The starting design is an antibody Fv that sits against its target, a DUF4314 domain-containing protein, mainly through the heavy-chain CDR loops, with CDR-L3 reaching an acidic patch.

Target: MIDFTLVAKLKEQYPTGTRVQLIEMSDPYPVPPLTLGTIRLVDDIGQIHVRWDNGRTLPLNVVEDHFKTIK

Starting design: VH: EVQLVQSGAEVKKPGESLKISCKGSGYDLTDAWIGWVRQMPGKGLEWMGIILLELSTTRYSPSFQGQVTISADKSISTAYLQWSSLKASDTAMYYCARVVSLDGHNTVFGYWGQGTLVTVSS VL: QSVLTQPPSVSGAPGQRVTISCTGSSSNIGAGNYVHWYQQLPGTAPKLLIYGNNNRPSGVPDRFSGSKSGTSASLAITGLQSEDEADYYCQSYLNRRLRFVFGGGTKLTVL

Predicted structure:
């Protein structure tokens, strides 16, 4: 049986429309630090899909990436 | 519990088109990633690609990019695998699988459909 | 280019211990990628057996165990039973890009 408790908490914490700012992304070709974006959804594998203001769409991973919510 | 139900076996001729389906039973797959896996007769598992139903975002294995189309209809919790022109070498069992994340970072094929046997012969 | 190599077959007698290797490279298993294992019984779909190198999902007997060292992973089956006769696949995952790689599979025969 698959436990979705962690993902459910992420969906509650990061609803569609939440504004975020990237601090650091663990990736070879990251979204630049300090880029702003808007959360589109949290998928069932815990990726936070973001429409970044610079046109990028690379998702966030709460385990590997650092970001903060903003108004 | 979520079940993935695939469309029935197909017997086709080379050059024909085909679209097979994978439908979630008992749950909404809106935020789910559904993957497609090929298994040729007597051979191993080959990952073909994956789709997020809500956004129709796809990722293809390099070996299958341009060879098949993966699509979805989120309103009926269904993913599709499609060929525009079948070849005899497309004869295989095709599985769909729901991708899940365990312990926050172990991404696996957690639930599998029953398989769709596609036979392409003259 | 990530390739996971498994022996094509292994065999053992009932009650014995067998291991199935999954050899990768410094770019996948050696880079810290987790290894997962699937069991495919004859005529059935694959089923998740081991995840995160050594974790068992609910319902998987503790005679199945996994390990990882360096660029290789291993599935161990102790107390071998006739119903363990199946194909076994290792799998790795390339994070964020959602790319999956299966090993070639190992047929386990129970003698």
């Amino acid at each position: 049986m698959i436990d979705f408790t962690l993902v459910a908490k992420l969906k509650e914490q990061y609803p569609t429309g939440t504004r975020v700012q990237l601090i650091e992304m663990s990736d070879p070709y990251p979204v630049p630090p300090l880029t702003l974006g808007t959360i589109r959804l949290v998928d069932d594998i815990g990726q936070i899909h973001v429409r970044w203001d610079n046109g990028r769409t690379l998702p966030l991973n709460v385990v590997e990436d650092h970001f903060k919510t903003i108004k | 519990e979520v079940q993935l139900v695939q469309s029935g076996a197909e017997v086709k001729k080379p050059g024909e088109s085909l679209k097979i389906s994978c439908k979630g039973s008992g749950y909404d797959l809106t935020d789910a990633w559904i993957g497609w896996v090929r298994q040729m007769p007597g051979k191993g598992l080959e990952w073909m690609g994956i789709i997020l139903l809500e956004l129709s975002t796809t990722r293809y294995s390099p070996s299958f990019q341009g060879q098949v189309t993966i699509s979805a209809d989120k309103s009926i919790s269904t993913a599709y695998l499609q060929w525009s022109s079948l070849k005899a070498s497309d004869t295989a069992m095709y599985y769909c699988a729901r991708v899940v994340s365990l312990d926050g970072h172990n991404t696996v094929f957690g639930y599998w459909g029953q398989g769709t046997l596609v036979t392409v012969s003259s | 280019q990530s390739v996971l190599t498994q022996p094509p077959s292994v065999s053992g007698a009932p009650g014995q211990r067998v291991t199935i290797s999954c050899t990768g490279s410094s770019s996948n298993i050696g880079a810290g990628n987790y290894v997962h294992w699937y069991q495919q019984l004859p005529g059935t779909a694959p089923k998740l057996l081991i995840y995160g190198n050594n974790n068992r999902p609910s319902g998987v007997p503790d005679r199945f165990s996994g390990s990882k060292s360096g660029t290789s992973a291993s599935l161990a089956i102790t107390g071998l039973q006739s119903e363990d006769e199946a194909d076994y696949y290792c799998q790795s995952y390339l994070n964020r890009r959602l790319r999956f790689v299966f090993g070639g599979g190992t047929k386990l025969t129970v003698l």

Binder residues carry H: or L: for the heavy or light chain, and target residues have no prefix. Numbering runs sequentially along each chain and follows no antibody scheme. All structures and effects are computed, and none has been confirmed by experiment.

H:D31, H:W33, H:R98 and H:S101 gather around the target's D43 to I45 segment, while H:L52, H:E54 and H:L55 cover the strands bearing L41 and H49. CDR-H3 also meets I2 and F4, and L:R96 and L:R97 form salt bridges with the acidic patch around D27. Each candidate is made from and compared with the reference, the best design so far.

## Candidate 1: L:R96D

This edit reverses the charge of a CDR-L3 arginine that pairs with D27, E64 and D65, touches L58 and hydrogen-bonds to the S26 and P59 backbone. The candidate is predicted to bind about as tightly as the reference, which stays. The aspartate makes no lasting contact and L:R97 loses its salt bridge to D27, so the contacts leave this tolerance unexplained.

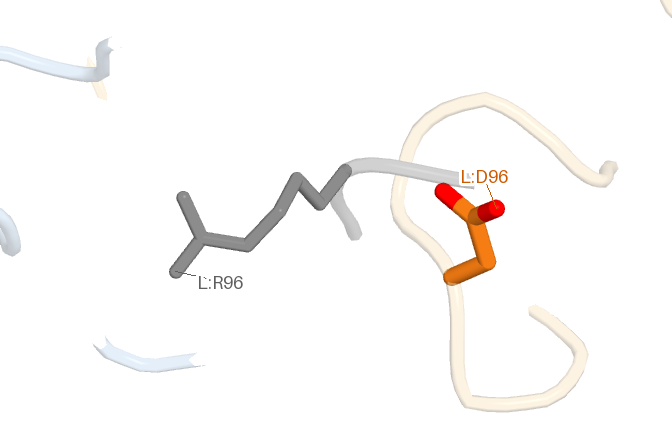
L:R96D, with the old binder overlaid on the new pose; in close-ups the old side chain is gray, the new orange and any target residues blue. In every panel, a dashed line is a polar contact in that particular model; some don't hold up in repeat predictions, and the text doesn't count them.

## Candidate 2: L:R97Y

Tyrosine replaces the neighbouring arginine, a salt-bridge partner of D27. Predicted binding is essentially unchanged, and the edit is dropped. The tyrosine finds no steady partner and L:R96 loses its own bridge to D27, suggesting that this reference depends little on these pairings.

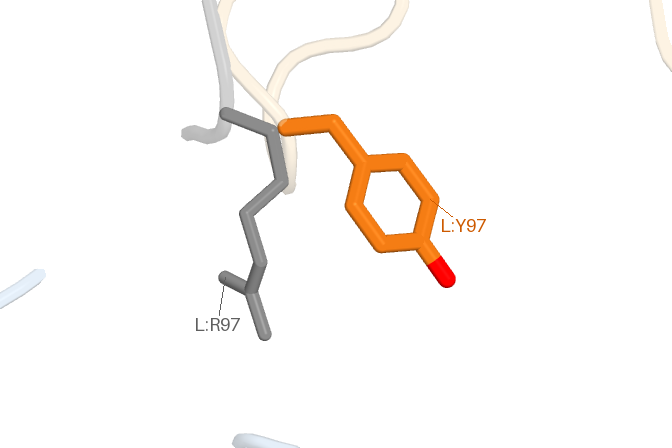
L:R97Y, with the old binder overlaid on the new pose.

## Candidate 3: H:D103W

In CDR-H3, an aspartate without stable target contacts becomes tryptophan. The candidate is predicted to bind much as before, so the reference stands. The ring only grazes D3, probably burying too little surface to matter.

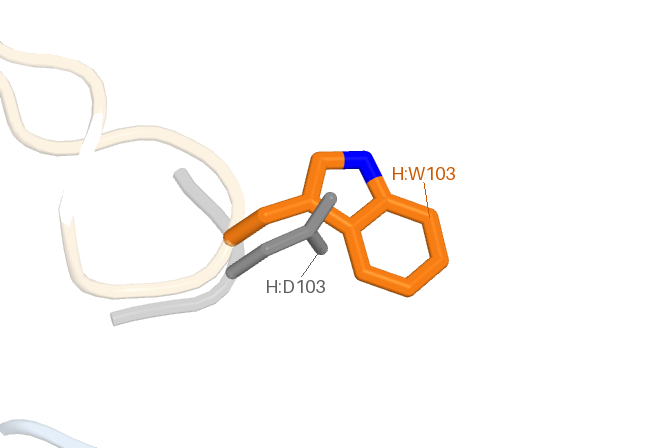
The H:D103W edit in close-up.

## Candidate 4: L:R96I

Isoleucine replaces the arginine that bridges D27, E64 and D65. No appreciable change in binding is predicted, and arginine stays. Isoleucine rests against E64, while L:R97 loses its salt bridge. As with aspartate, this charged network appears dispensable in the present reference.

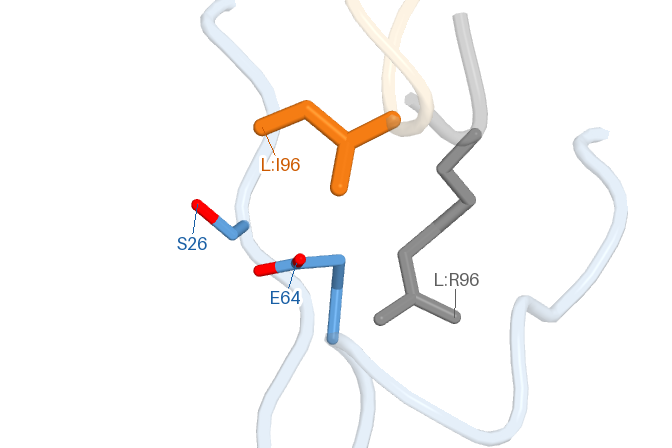
L:R96I beside S26 and E64, with the old binder overlaid on the new pose.

## Candidate 5: H:Y111L

The tyrosine ending CDR-H3, which lies against I2, becomes leucine. Predicted affinity holds level, and the reference is retained. Leucine loses the I2 contact, but H:R98 now touches F4 and may compensate.

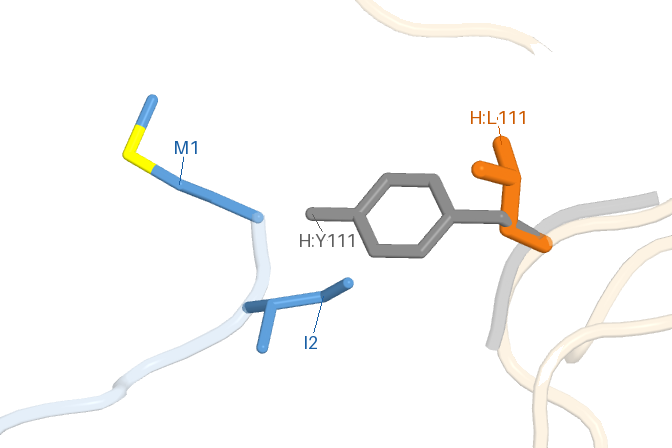
H:Y111L beside M1 and I2.

## Candidate 6: L:S58R

A CDR-L2 serine that brushes M1 becomes arginine. This candidate is predicted to bind about equally well and is set aside. The arginine forms no persistent contact, as might be expected at the rim of an interface.

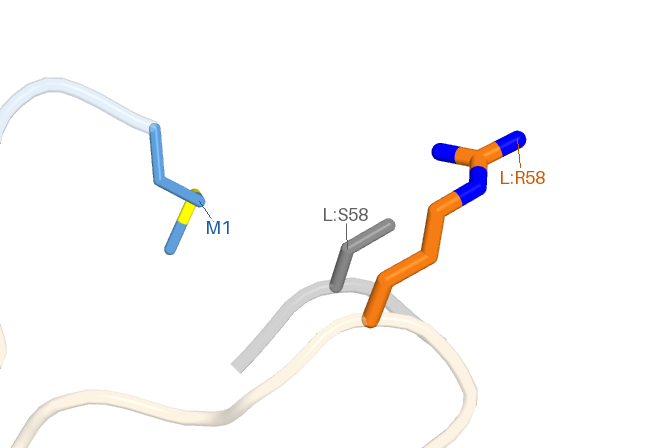
L:S58R beside M1.

## Candidate 7: H:S101L

Leucine replaces a CDR-H3 serine lying against I45. The candidate is predicted to bind more tightly and becomes the reference. Leucine keeps the same partner, and its larger aliphatic side chain probably covers the hydrophobic I45 better than a small hydroxyl-bearing one.

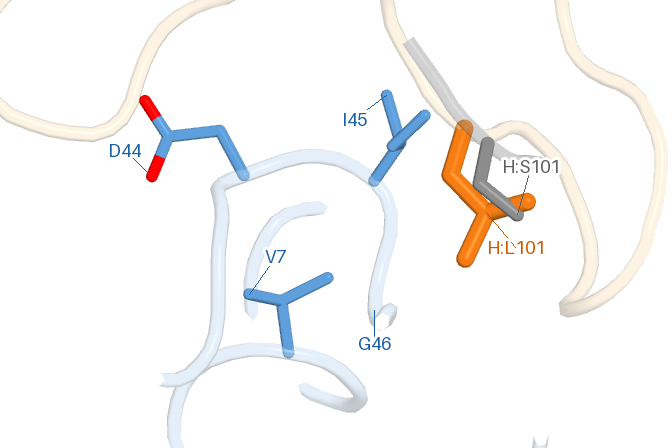
H:S101L with V7, D44, I45 and G46.

## Candidate 8: H:L52Y

In CDR-H2, the leucine resting on H49 becomes tyrosine. The result is predicted to bind far more weakly, so leucine stays. No reliable pose emerges, leaving the new contacts unknown. One possibility is that the ring is too bulky for the space against the target's strands.

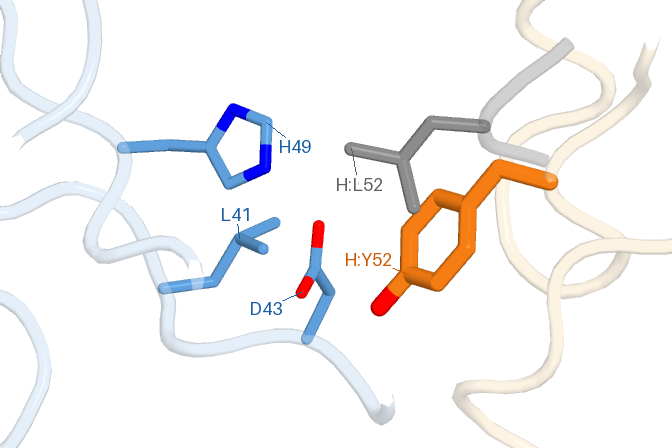
H:L52Y with L41, D43 and H49.

## Candidate 9: L:R96P

Proline replaces L:R96, which now touches M25 and L58 alongside its salt bridges and backbone hydrogen bonds. The candidate is predicted to bind more weakly and is discarded. Proline only skims S26 and Q47. Because aspartate and isoleucine are tolerated earlier, lost charge alone is an incomplete explanation: proline may distort the loop, or the arginine may matter more once H:L101 is present.

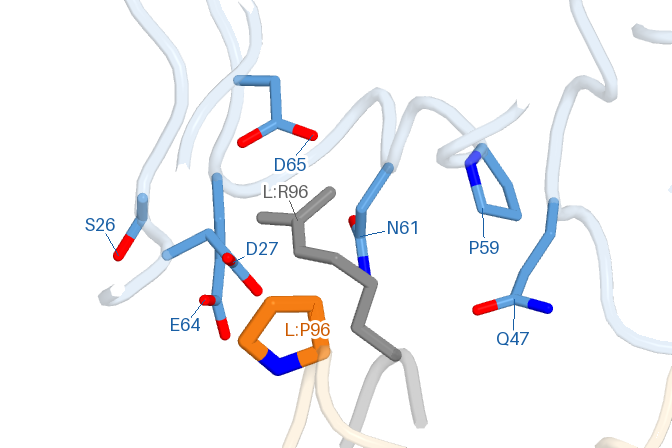
L:R96P with S26, D27, Q47, P59, N61, E64 and D65.

## Candidate 10: L:S58I

The CDR-L2 serine, without a steady contact in this reference, becomes isoleucine. Predicted binding hardly moves, and serine is kept. Although L:R96 gains packing against P59, the isoleucine itself scarcely reaches M1, again suggesting a peripheral position.

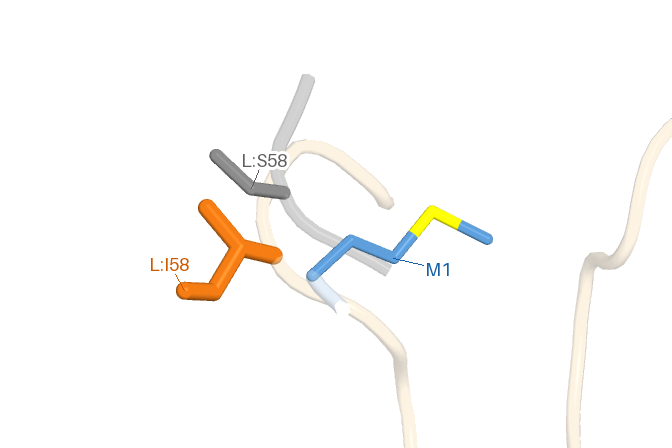
L:S58I beside M1.

## Candidate 11: L:R97Y

This edit returns with H:L101 in place, where L:R97 both pairs with D27 and leans on L58. Here the candidate is predicted to bind more weakly, and arginine remains. Tyrosine touches both partners and hydrogen-bonds to D27, but cannot form a salt bridge. Given the neutral result in candidate 2, the value of this charge seems to depend on the surrounding interface.

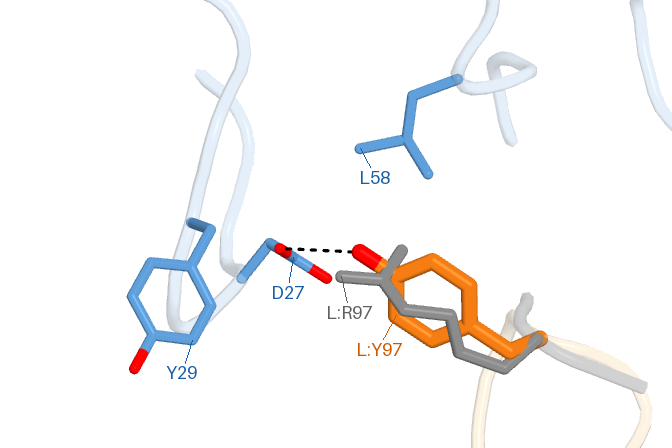
L:R97Y with D27, Y29 and L58.

## Candidate 12: H:A32V

Valine replaces a CDR-H1 alanine in marginal contact with D44. Weaker binding is predicted, and the edit is left behind. The contact remains marginal and does not explain the loss, though a branched side chain might disturb the flanking H:D31 and H:W33.

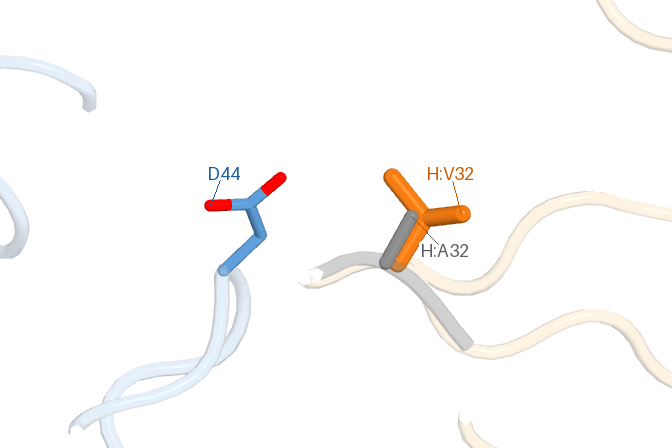
H:A32V beside D44.

## Candidate 13: H:L55Y

The CDR-H2 leucine spanning R40, L41 and H49 becomes tyrosine. With this edit the Fv is predicted to bind more weakly, so the reference holds. Tyrosine retains R40 and L41, but both it and H:L52 lose H49, and H:D31 no longer rests on D43. The larger ring probably unsettles the neighbouring packing.

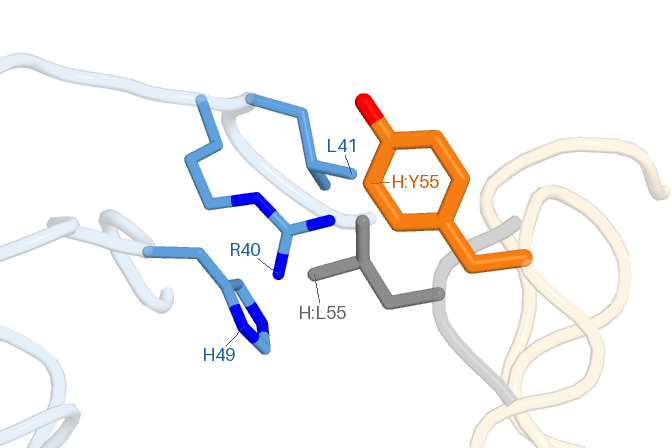
H:L55Y with R40, L41 and H49.

## Candidate 14: H:L101F

Phenylalanine replaces the CDR-H3 leucine covering I45. The candidate is predicted to bind much more weakly, and leucine is retained. The ring reaches V7 as well as I45, while L:R96 loses M25. Taken with serine, this suggests a site that rewards a hydrophobic side chain only within limits of size and shape.

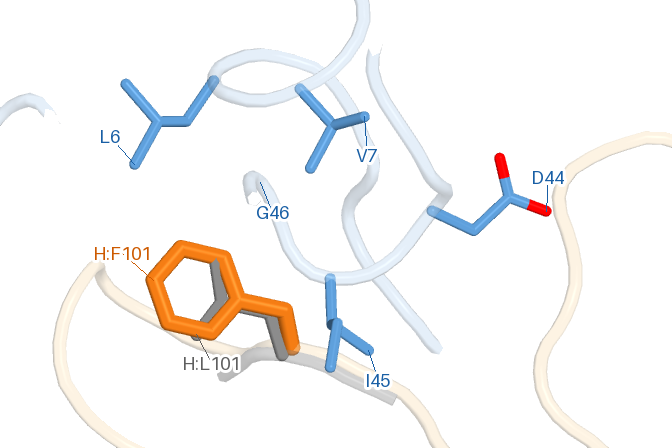
H:L101F with L6, V7, D44, I45 and G46.

## Candidate 15: L:Y93Q

A CDR-L3 tyrosine that lightly touches Q47 becomes glutamine. Predicted to bind more tightly, this candidate takes over as the reference. Glutamine has no stable target contact and L:L98 leaves Q47, so the contacts do not account for the gain. The smaller side chain may let the loop settle differently.

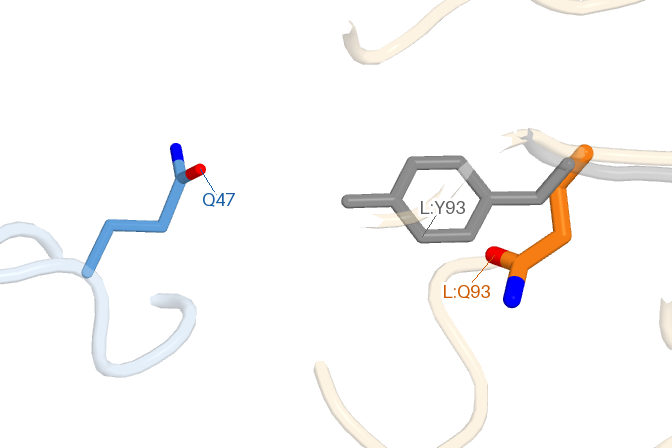
L:Y93Q beside Q47.

## Candidate 16: H:V99L

In CDR-H3, a valine that only just reaches I45 becomes leucine. The Fv is predicted to bind more tightly, and the edit is carried forward. Leucine sits against I45, its extra length probably burying more of this nonpolar side chain.

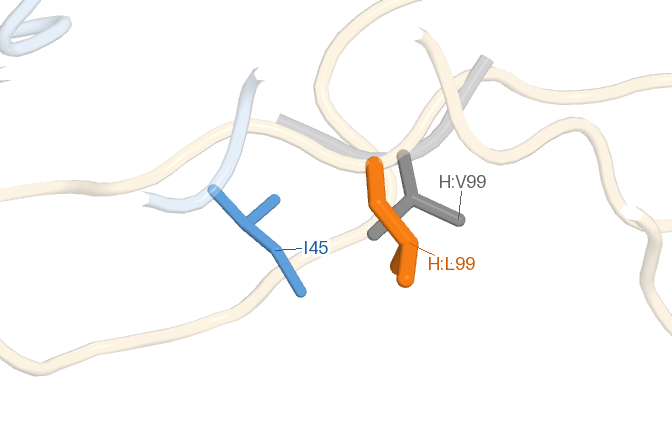
H:V99L beside I45.

## Candidate 17: H:E54A

Alanine replaces the CDR-H2 glutamate lying against L41. Tighter binding is predicted, making this the new reference. Alanine hardly touches L41, so the benefit may come from removing a carboxylate beside a hydrophobic residue on an acidic face.

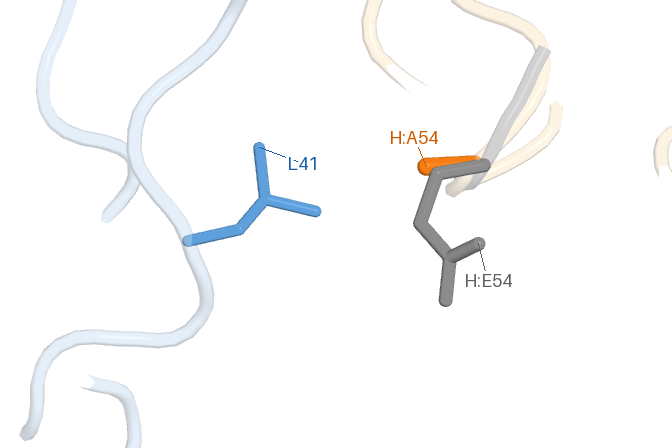
H:E54A beside L41.

## The resulting design and the target's preferences

Candidate 17 ranks highest overall. It combines H:E54A, H:V99L, H:S101L and L:Y93Q, and is predicted to bind far more tightly than the starting design, with a confidently modelled interface.

Final design: VH: EVQLVQSGAEVKKPGESLKISCKGSGYDLTDAWIGWVRQMPGKGLEWMGIILLALSTTRYSPSFQGQVTISADKSISTAYLQWSSLKASDTAMYYCARLVLLDGHNTVFGYWGQGTLVTVSS VL: QSVLTQPPSVSGAPGQRVTISCTGSSSNIGAGNYVHWYQQLPGTAPKLLIYGNNNRPSGVPDRFSGSKSGTSASLAITGLQSEDEADYYCQSQLNRRLRFVFGGGTKLTVL

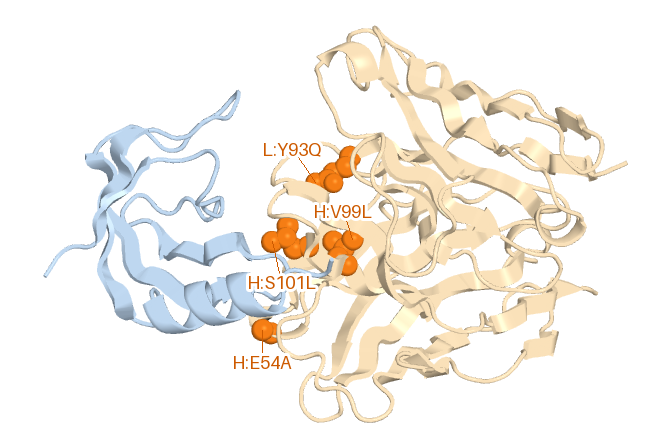
The whole final complex, with the target pale blue, the binder pale orange and side chains differing from the start as orange spheres.

The predictions favor a binder that surrounds I45 with aliphatic side chains, particularly H:L99 and H:L101, while satisfying the polar groups nearby. H:W33 hydrogen-bonds to D43, H:R98 pairs with D44 and H:D31 with K11, although no edit tests these residues. Over L41 and H49, the preference is for leucine at H:52 and H:55 and a small, uncharged residue at H:54. CDR-H3 also covers I2 with hydrophobic side chains.

In the light chain, the predictions favor glutamine over tyrosine at L:93 and, with H:L101 present, keeping arginines at L:96 and L:97 opposite the D27, E64 and D65 patch. The edits tried at L:58, H:103 and H:111 offer little. They point away from proline at L:96, valine at H:32, tyrosine at H:55 and, most strongly, aromatic rings in place of the leucines at H:52 and H:101.